Mutations in a minibinder directed at YjaB

The target was the putative N-acetyltransferase YjaB from Pseudomonadota.

Target sequence: MNALIRLTREDDAPALPDIERSSGEAFRSVSELAWIADDDVQSVDAHLDFVRAGLSWVAVDDRDRPLGFLCAEIIDGALHIWQLAVLHDRQGLGLGRALIAAAVAHARERSLGEVTLTTFRELAWNERFYRKLGFETLAADALDARLLRTLAKEATCGLPAERRCAMRLTLNDAQPDGGNEQPVR

Starting binder sequence: MERQLRELVRILRENPRKRKVFFEAFGIPESFFSKLEGGDISPFAKYEDEFLNVMRYIISQQEREERER

Folding the sequences together gives this model.
């Protein structure tokens, strides 16, 4: 599949709630989380806020129709990914990875120190997916107040905190070919 | 709740960084830890649901870390 990643436009926003709804079908295979497949999704108005901030991306097909999206916020020098969703029948085709790559590229362009997110532990399309992209799961002593607050807020919305984790991709702008010599291979 | 509060206090007493981060998350001075040690959660009254969720999260993460030692 030759999907293009671009910034979301305002006229894309009406399509994004259905993408989130479709993406949530994956949770039907996990009995304690199956309710997510039928839960409310982010509104068009909420998506418009991300679009206007310049922190929303879509993966589109060859007719420029959205197949997936990522929305984010810049907080305390980090790009925090709030949602990543891909149509259920288009999952496993690299669209999620491409969306993440676009957000990471933006974070590097802005000289941010890290990309962060919260997700369900142990699920192949959640924590394990992000680990394959270089994210690390944060131990409790590495958690900052912002991420702890985020997890607490999510729990008030029915996302059980004990099944969640925070993850980080550190954006190391110091390059090894500079003045910091590495040991010889 | 009483058992969970005792466990939270133990974890925060033993880990100064977790204690600092915990109070920063609520915007409450760390000096209020002595109230938690006495079983008094009134400093968190406006944020009781969030307090309970953060407490459960910290306990759960501590249990995972202790199993993985």
């Amino acid at each position: 599949m030759n999907a293009l990643i671009r910034l979301t436009r305002e006229d894309d926003a009406p399509a994004l709630p259905d993408i989130e709804r479709s993406s949530g079908e994956a949770f039907r295979s996990v009995s304690e989380l199956a309710w997510i497949a039928d839960d409310d999704v982010q509104s068009v108005d909420a998506h418009l806020d991300f679009v206007r901030a310049g922190l929303s991306w879509v993966a589109v097909d060859d007719r420029d129709r959205p197949l997936g999206f990522l929305c984010a916020e810049i907080i305390d020098g980090a790009l925090h990914i709030w949602q990543l969703a891909v149509l259920h029948d288009r999952q496993g085709l690299g669209l999620g990875r491409a969306l993440i790559a676009a957000a990471v590229a933006h974070a590097r362009e802005r000289s941010l120190g890290e990309v962060t997110l919260t997700t369900f532990r142990e699920l192949a399309w959640n924590e394990r997916f992000y680990r394959k992209l270089g994210f690390e799961t944060l131990a409790a002593d590495a958690l900052d107040a912002r991420l702890l607050r985020t997890l607490a807020k999510e729990a008030t919305c029915g996302l059980p905190a004990e099944r969640r984790c925070a993850m980080r991709l550190t954006l190391n702008d110091a390059q090894p070919d500079g003045g910091n010599e590495q040991p010889v291979r | 709740m009483e058992r969970q509060l005792r466990e939270l206090v133990r974890i925060l007493r033993e880990n100064p960084r977790k204690r600092k981060v915990f109070f920063e998350a609520f915007g409450i001075p760390e000096s209020f830890f002595s109230k938690l040690e006495g079983g008094d959660i009134s400093p968190f009254a406006k944020y009781e649901d969030e307090f309970l969720n953060v407490m459960r999260y910290i306990i759960s993460q501590q249990e995972r870390e202790e199993r993985e030692r």

All structures and changes in binding were predicted by computation, and none was confirmed by experiment.

The first trial changed binder arginine 17 to histidine, isoleucine 41 to valine, tyrosine 47 to aspartate and asparagine 53 to methionine. Predicted binding was stronger, and the variant became the parent sequence. Asn53 had touched target Ala155, whereas the longer, nonpolar Met53 lay against Ala152, Lys153 and Thr156 on the same target helix. His17 kept arginine's hydrogen bond to the target backbone at Asp141 and added one at Leu143. Positions 41 and 47 made no lasting contact, so Met53 and His17 seemed the likelier contributors.

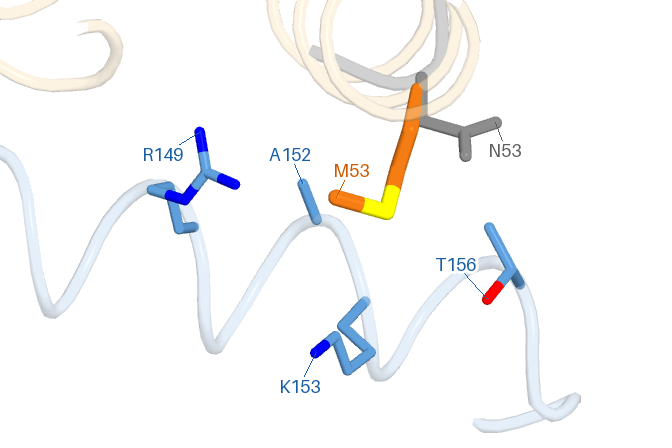
Asparagine 53 (gray) to methionine (orange), with target Arg149, Ala152, Lys153 and Thr156 (blue). Dashes in these pictures mark polar contacts in a single prediction; the text goes by what most predictions agree on, which may be fewer bonds.

The second trial changed glutamate 14 to arginine, valine 54 to alanine and serine 60 to alanine. These mutations were predicted to help binding greatly and were carried forward. Ala54 still touched target Leu148, Ala60 gained a contact with target Glu162, and position 14 stayed clear of the interface. A smaller residue at 54 may have let the helices fit more closely, although no mutation was tested alone.

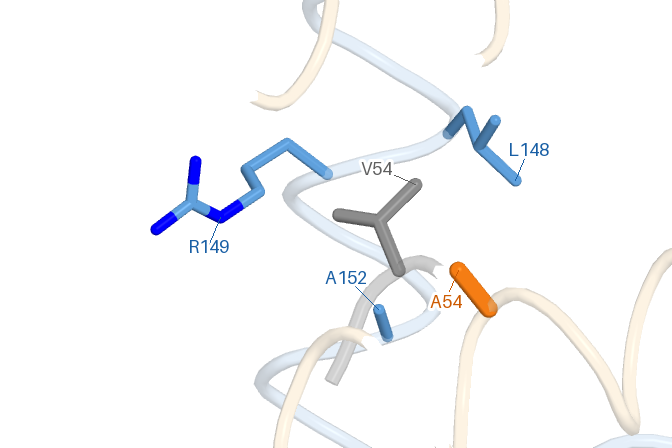
Valine 54 to alanine, with target Leu148, Arg149 and Ala152.

The third trial changed asparagine 15 to tyrosine, methionine 53 to serine, tyrosine 57 to phenylalanine and glutamine 61 to tryptophan. The variant's computed affinity sank far below that of the parent sequence, which was kept. Hydrogen bonds from Asn15 to target Asp141 and from Gln61 to target Arg121 disappeared, and Ser53 fell short of target Ala155 and Thr156. Phe57 retained tyrosine's contacts and Trp61 spread over the target loop around Ala140, but the added packing apparently did not compensate.

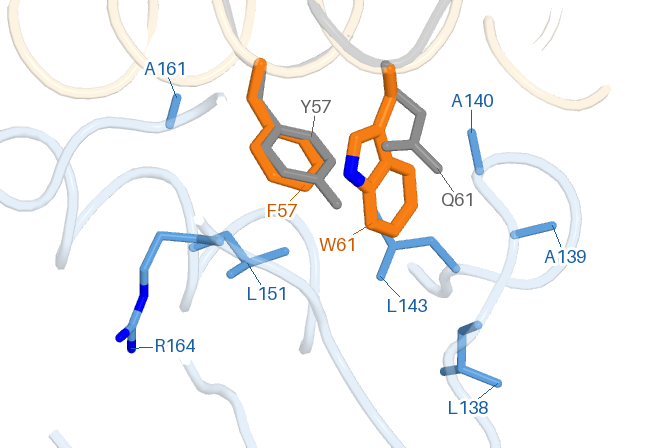
Tyrosine 57 to phenylalanine and glutamine 61 to tryptophan, with target Ala140, Leu143, Leu151 and Ala161.

The fourth trial changed lysine 18 to arginine, phenylalanine 26 to glutamate, glutamate 50 to phenylalanine and methionine 53 to alanine. The complex was expected to be much less stable, and the mutations were dropped. The variant could not be placed reliably on the target. In the parent sequence, Phe26 rested against target Arg149 and Glu50 formed a salt bridge with it, so losing both partners of that arginine was a plausible cause.

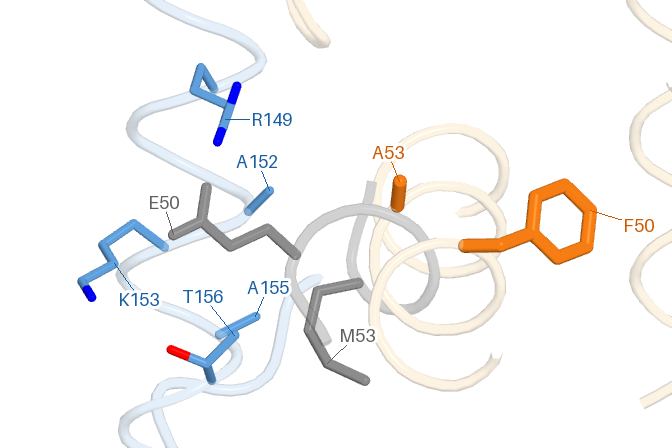
Glutamate 50 to phenylalanine and methionine 53 to alanine, with target Arg149, Ala152, Lys153 and Thr156.

The fifth trial changed lysine 18 to glutamate, glutamate 24 to phenylalanine, phenylalanine 26 to tyrosine and glutamate 65 to asparagine. With these installed, the binder was predicted to be far inferior and was set aside. No dependable bound structure emerged. Glu18 may have been repelled by target Asp141, and the shorter Asn65 may have missed glutamate's hydrogen bond to the target backbone at Ala140.

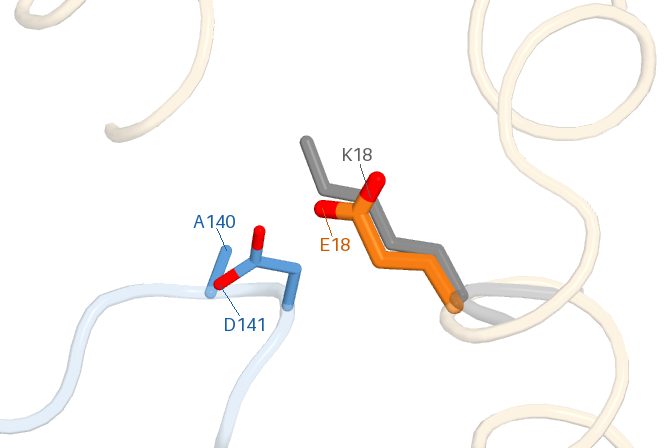
Lysine 18 to glutamate, with target Ala140 and Asp141.

The sixth trial changed glutamate 50 to isoleucine, methionine 53 to tryptophan, tyrosine 57 to leucine and arginine 64 to tyrosine. The modelled association deteriorated sharply, and the parent sequence stood. Ile50 touched target Arg149 but could not pair with its charge, and Tyr64 lost arginine's hydrogen bond to the target backbone at Glu162. Trp53 and Leu57 both remained packed against the target, suggesting that nonpolar contact was a poor substitute for those polar links.

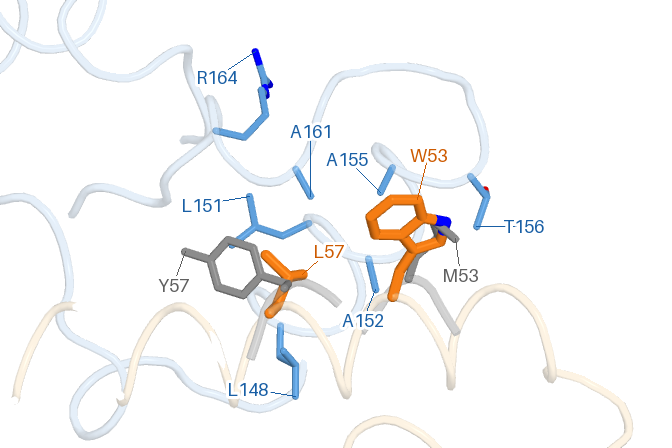
Tyrosine 57 to leucine and methionine 53 to tryptophan, with target Leu148, Leu151, Ala152 and Ala161.

The seventh trial changed phenylalanine 22 to valine, aspartate 49 to glutamate and glutamate 65 to leucine. Predicted binding was much weaker, and nothing was retained. Val22 and Glu49 made firmer contact with target Leu148 and Thr156, respectively. However, binder Ala25 parted from Leu148, and the leucine side chain at 65 could not hydrogen-bond to target Ala140, perhaps the costlier loss.

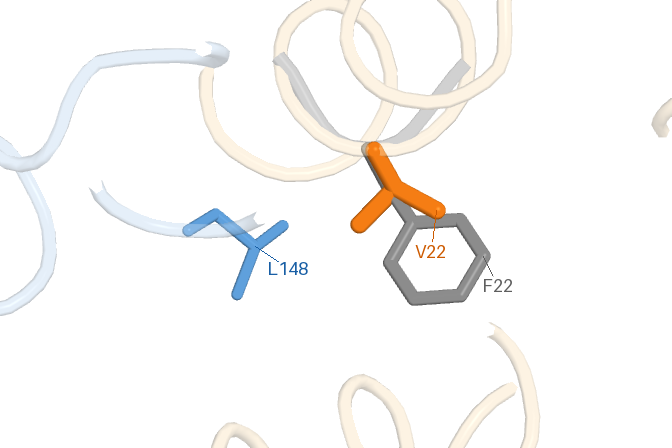
Phenylalanine 22 to valine, with target Leu148.

The eighth trial changed phenylalanine 22 to methionine, glutamate 24 to threonine, aspartate 47 to threonine and arginine 64 to lysine. The set was computed to hinder binding severely and was discarded. Contacts at 22 and 24 hardly changed. Neutral Thr47 gave up the salt bridge that Asp47 by now made with target Arg149. Lys64 lost the backbone hydrogen bond to target Glu162 yet stayed near target Arg121, plausibly leaving charge repulsion with nothing to offset it.

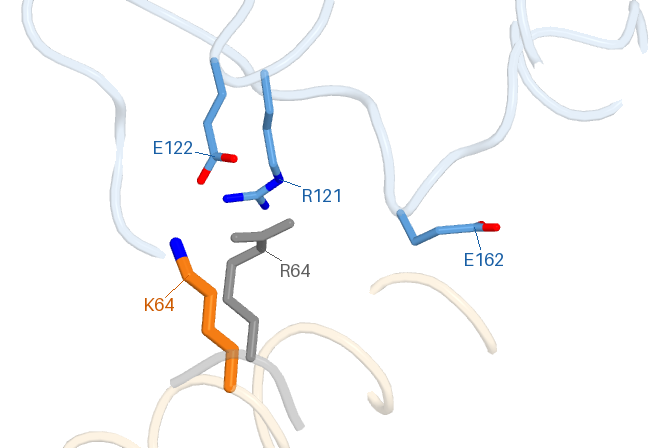
Arginine 64 to lysine, with target Arg121, Glu122 and Glu162.

The ninth trial changed histidine 17 to glutamate, glutamate 50 to aspartate, alanine 54 to glycine and arginine 64 to alanine. Predicted affinity fell far below that of the parent sequence, which remained in place. Without a trustworthy model of the complex, the cause was uncertain. Glu17 would have brought a like charge toward target Asp141, and glycine may have loosened the binder helix facing target Leu148.

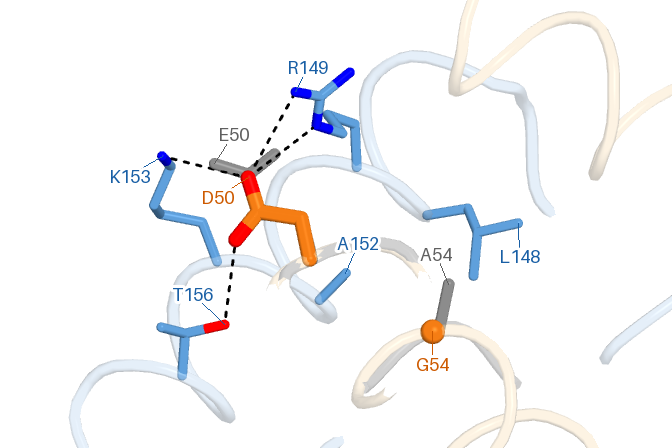
Glutamate 50 to aspartate and alanine 54 to glycine, with target Leu148, Arg149 and Lys153.

The tenth trial changed phenylalanine 22 to tyrosine, glutamate 24 to leucine, alanine 60 to isoleucine and glutamate 65 to lysine. A much less stable complex was predicted, and the variant was dropped. Its bound arrangement was unresolved. Ile60 might have crowded target Glu162, while Lys65 reversed the charge of the side chain that had bonded to target Ala140.

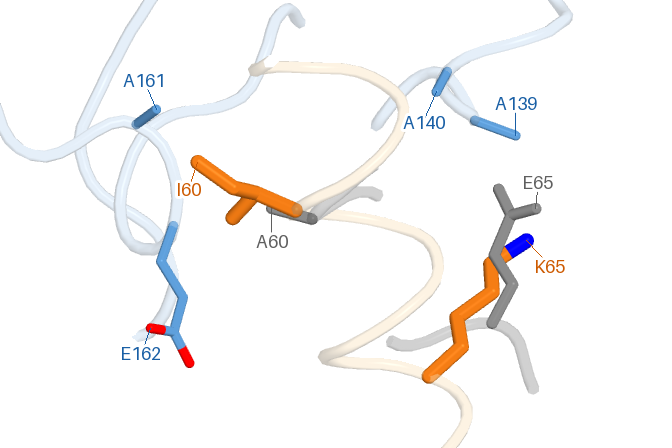
Alanine 60 to isoleucine and glutamate 65 to lysine, with target Ala139, Ala140, Ala161 and Glu162.

The eleventh trial changed leucine 5 to isoleucine, methionine 53 to histidine, alanine 60 to serine and glutamine 61 to leucine. The result was predicted to be a roughly equivalent binder, so the parent sequence was kept. His53 covered target Ala152, Ala155 and Thr156 as methionine had, Ser60 only grazed target Glu162, and position 5 stayed outside the interface. Leu61 still touched target Ala140 but lacked the hydrogen bond to target Arg121, suggesting that this bond was dispensable.

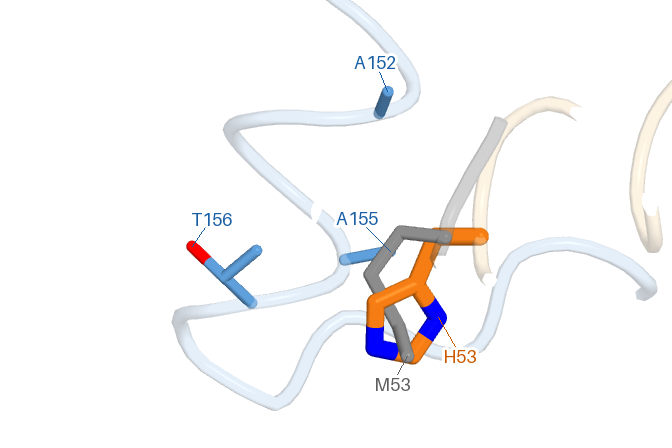
Methionine 53 to histidine, with target Ala152, Ala155 and Thr156.

The twelfth trial changed histidine 17 to tryptophan, lysine 18 to tryptophan, alanine 54 to methionine and glutamate 65 to leucine. Association appeared far poorer in the prediction, and the mutations were not kept. Both tryptophans hydrogen-bonded to the backbone of the target loop, and Met54 reached target Arg149. Yet binder Ala25 and Phe26 lost their hold on the target helix, and Glu65's hydrogen bond was gone. The added bulk may have wedged the surfaces apart.

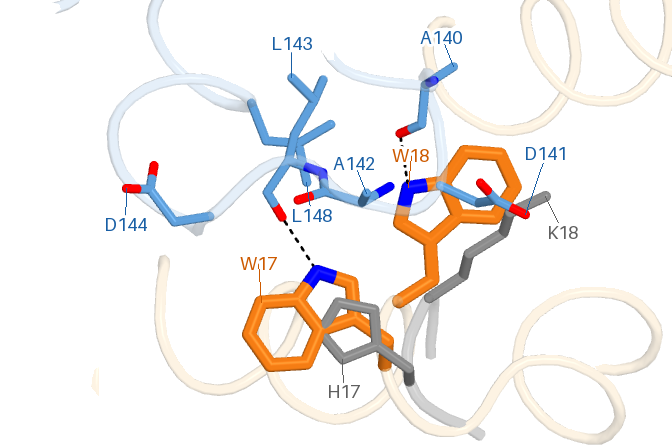
Histidine 17 and lysine 18 to tryptophan, with target Ala140, Asp141, Ala142 and Leu143.

The thirteenth trial changed lysine 18 to valine, aspartate 49 to asparagine and tyrosine 57 to aspartate. Computed binding was much weaker, leaving the parent sequence unchanged. No reliable complex was obtained, but Tyr57 had lain against target Leu143, Leu151 and Ala161, a nonpolar patch where burying a carboxylate would probably be costly.

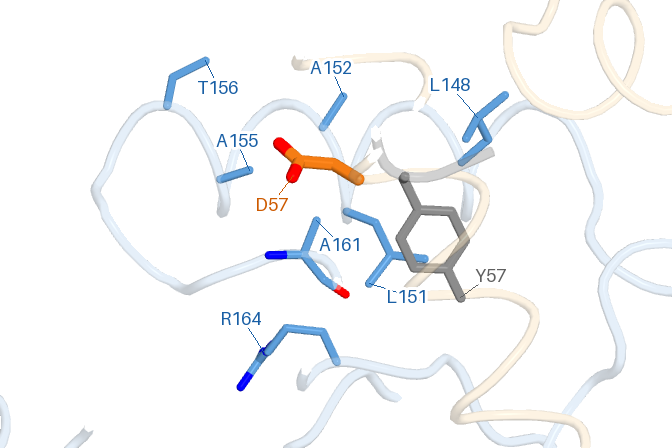
Tyrosine 57 to aspartate, with target Leu148, Leu151 and Ala161.

The fourteenth trial changed histidine 17 to aspartate, glutamate 50 to glutamine, alanine 54 to leucine and arginine 64 to lysine. Together they were predicted to hinder binding greatly and were discarded. The binder's placement was again uncertain. Possible causes included an acid facing target Asp141, loss of the charge paired with target Arg149, and crowding at target Leu148.

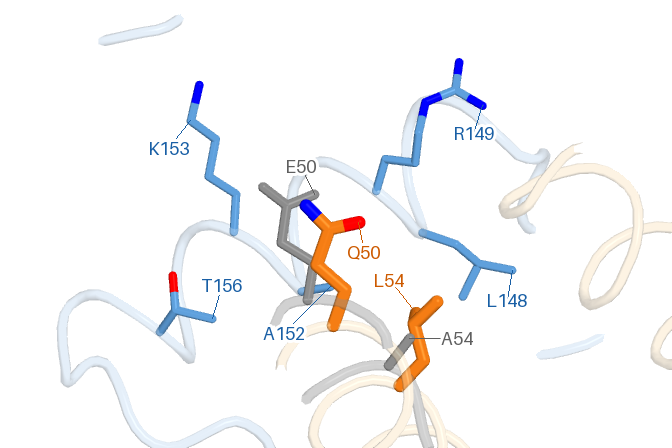
Glutamate 50 to glutamine and alanine 54 to leucine, with target Leu148, Arg149 and Lys153.

The fifteenth trial changed arginine 13 to glutamate, lysine 18 to leucine, isoleucine 58 to valine and glutamine 61 to leucine. Predicted affinity rose above that of the parent sequence, and all were kept. Glu13 made no lasting contact, Leu18 brushed target Ala140 and Leu143, and Val58 stayed on target Leu148. Leu61 again kept target Ala140 while releasing Arg121. The gain may have come indirectly: binder His17 regained its backbone hydrogen bond to target Leu143, Val21 met that leucine as Tyr57 left it, and Phe22 settled against target Leu148.

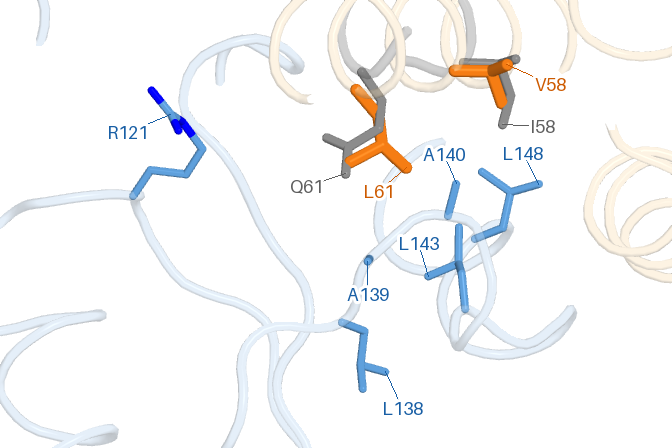
Glutamine 61 to leucine and isoleucine 58 to valine, with target Arg121, Ala140, Leu143 and Leu148.

The best design combined the mutations of the first, second and fifteenth trials and was predicted to bind far better than the starting binder.

Final sequence: MERQLRELVRILERNPHLRKVFFEAFGIPESFFSKLEGGDVSPFAKDEDEFLMAMRYVIALQEREERER

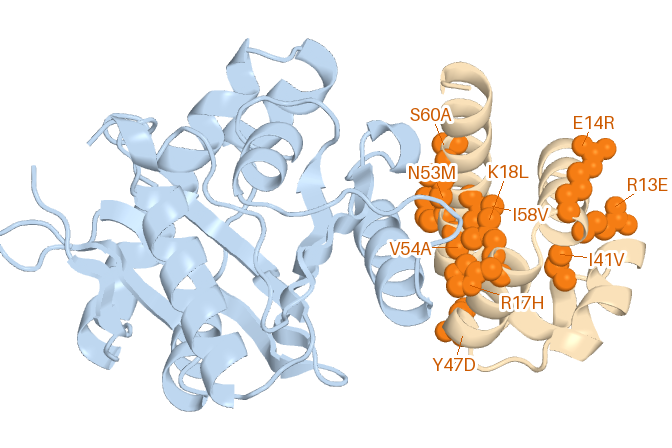
The final complex, with the target pale blue, the binder pale orange and side chains that differ from the start as orange spheres.

The predictions favored two binder helices presenting nonpolar side chains to the target surface around Leu148. Binder Val21, Phe22, Ala25, Ala54 and Val58 surrounded that leucine, Tyr57 covered target Leu151 and Ala161, and Met53 spanned target Ala152 to Thr156, where histidine also appeared acceptable. Alanine suited position 60 and leucine position 61. Around this core, the favored design met target Arg149 with the acids Asp47 and Glu50 and the ring of Phe26, and hydrogen-bonded to the target loop backbone through His17 and Glu65.

Because mutations came in groups, the preference at each position remained an inference. The predictions disfavored variants with acids at binder positions 17, 18 or 57, glycine or a long side chain at 54, or replacements of Glu50, Arg64 or Glu65. They also disfavored bulky residues whose new contacts came at the expense of existing packing and polar links.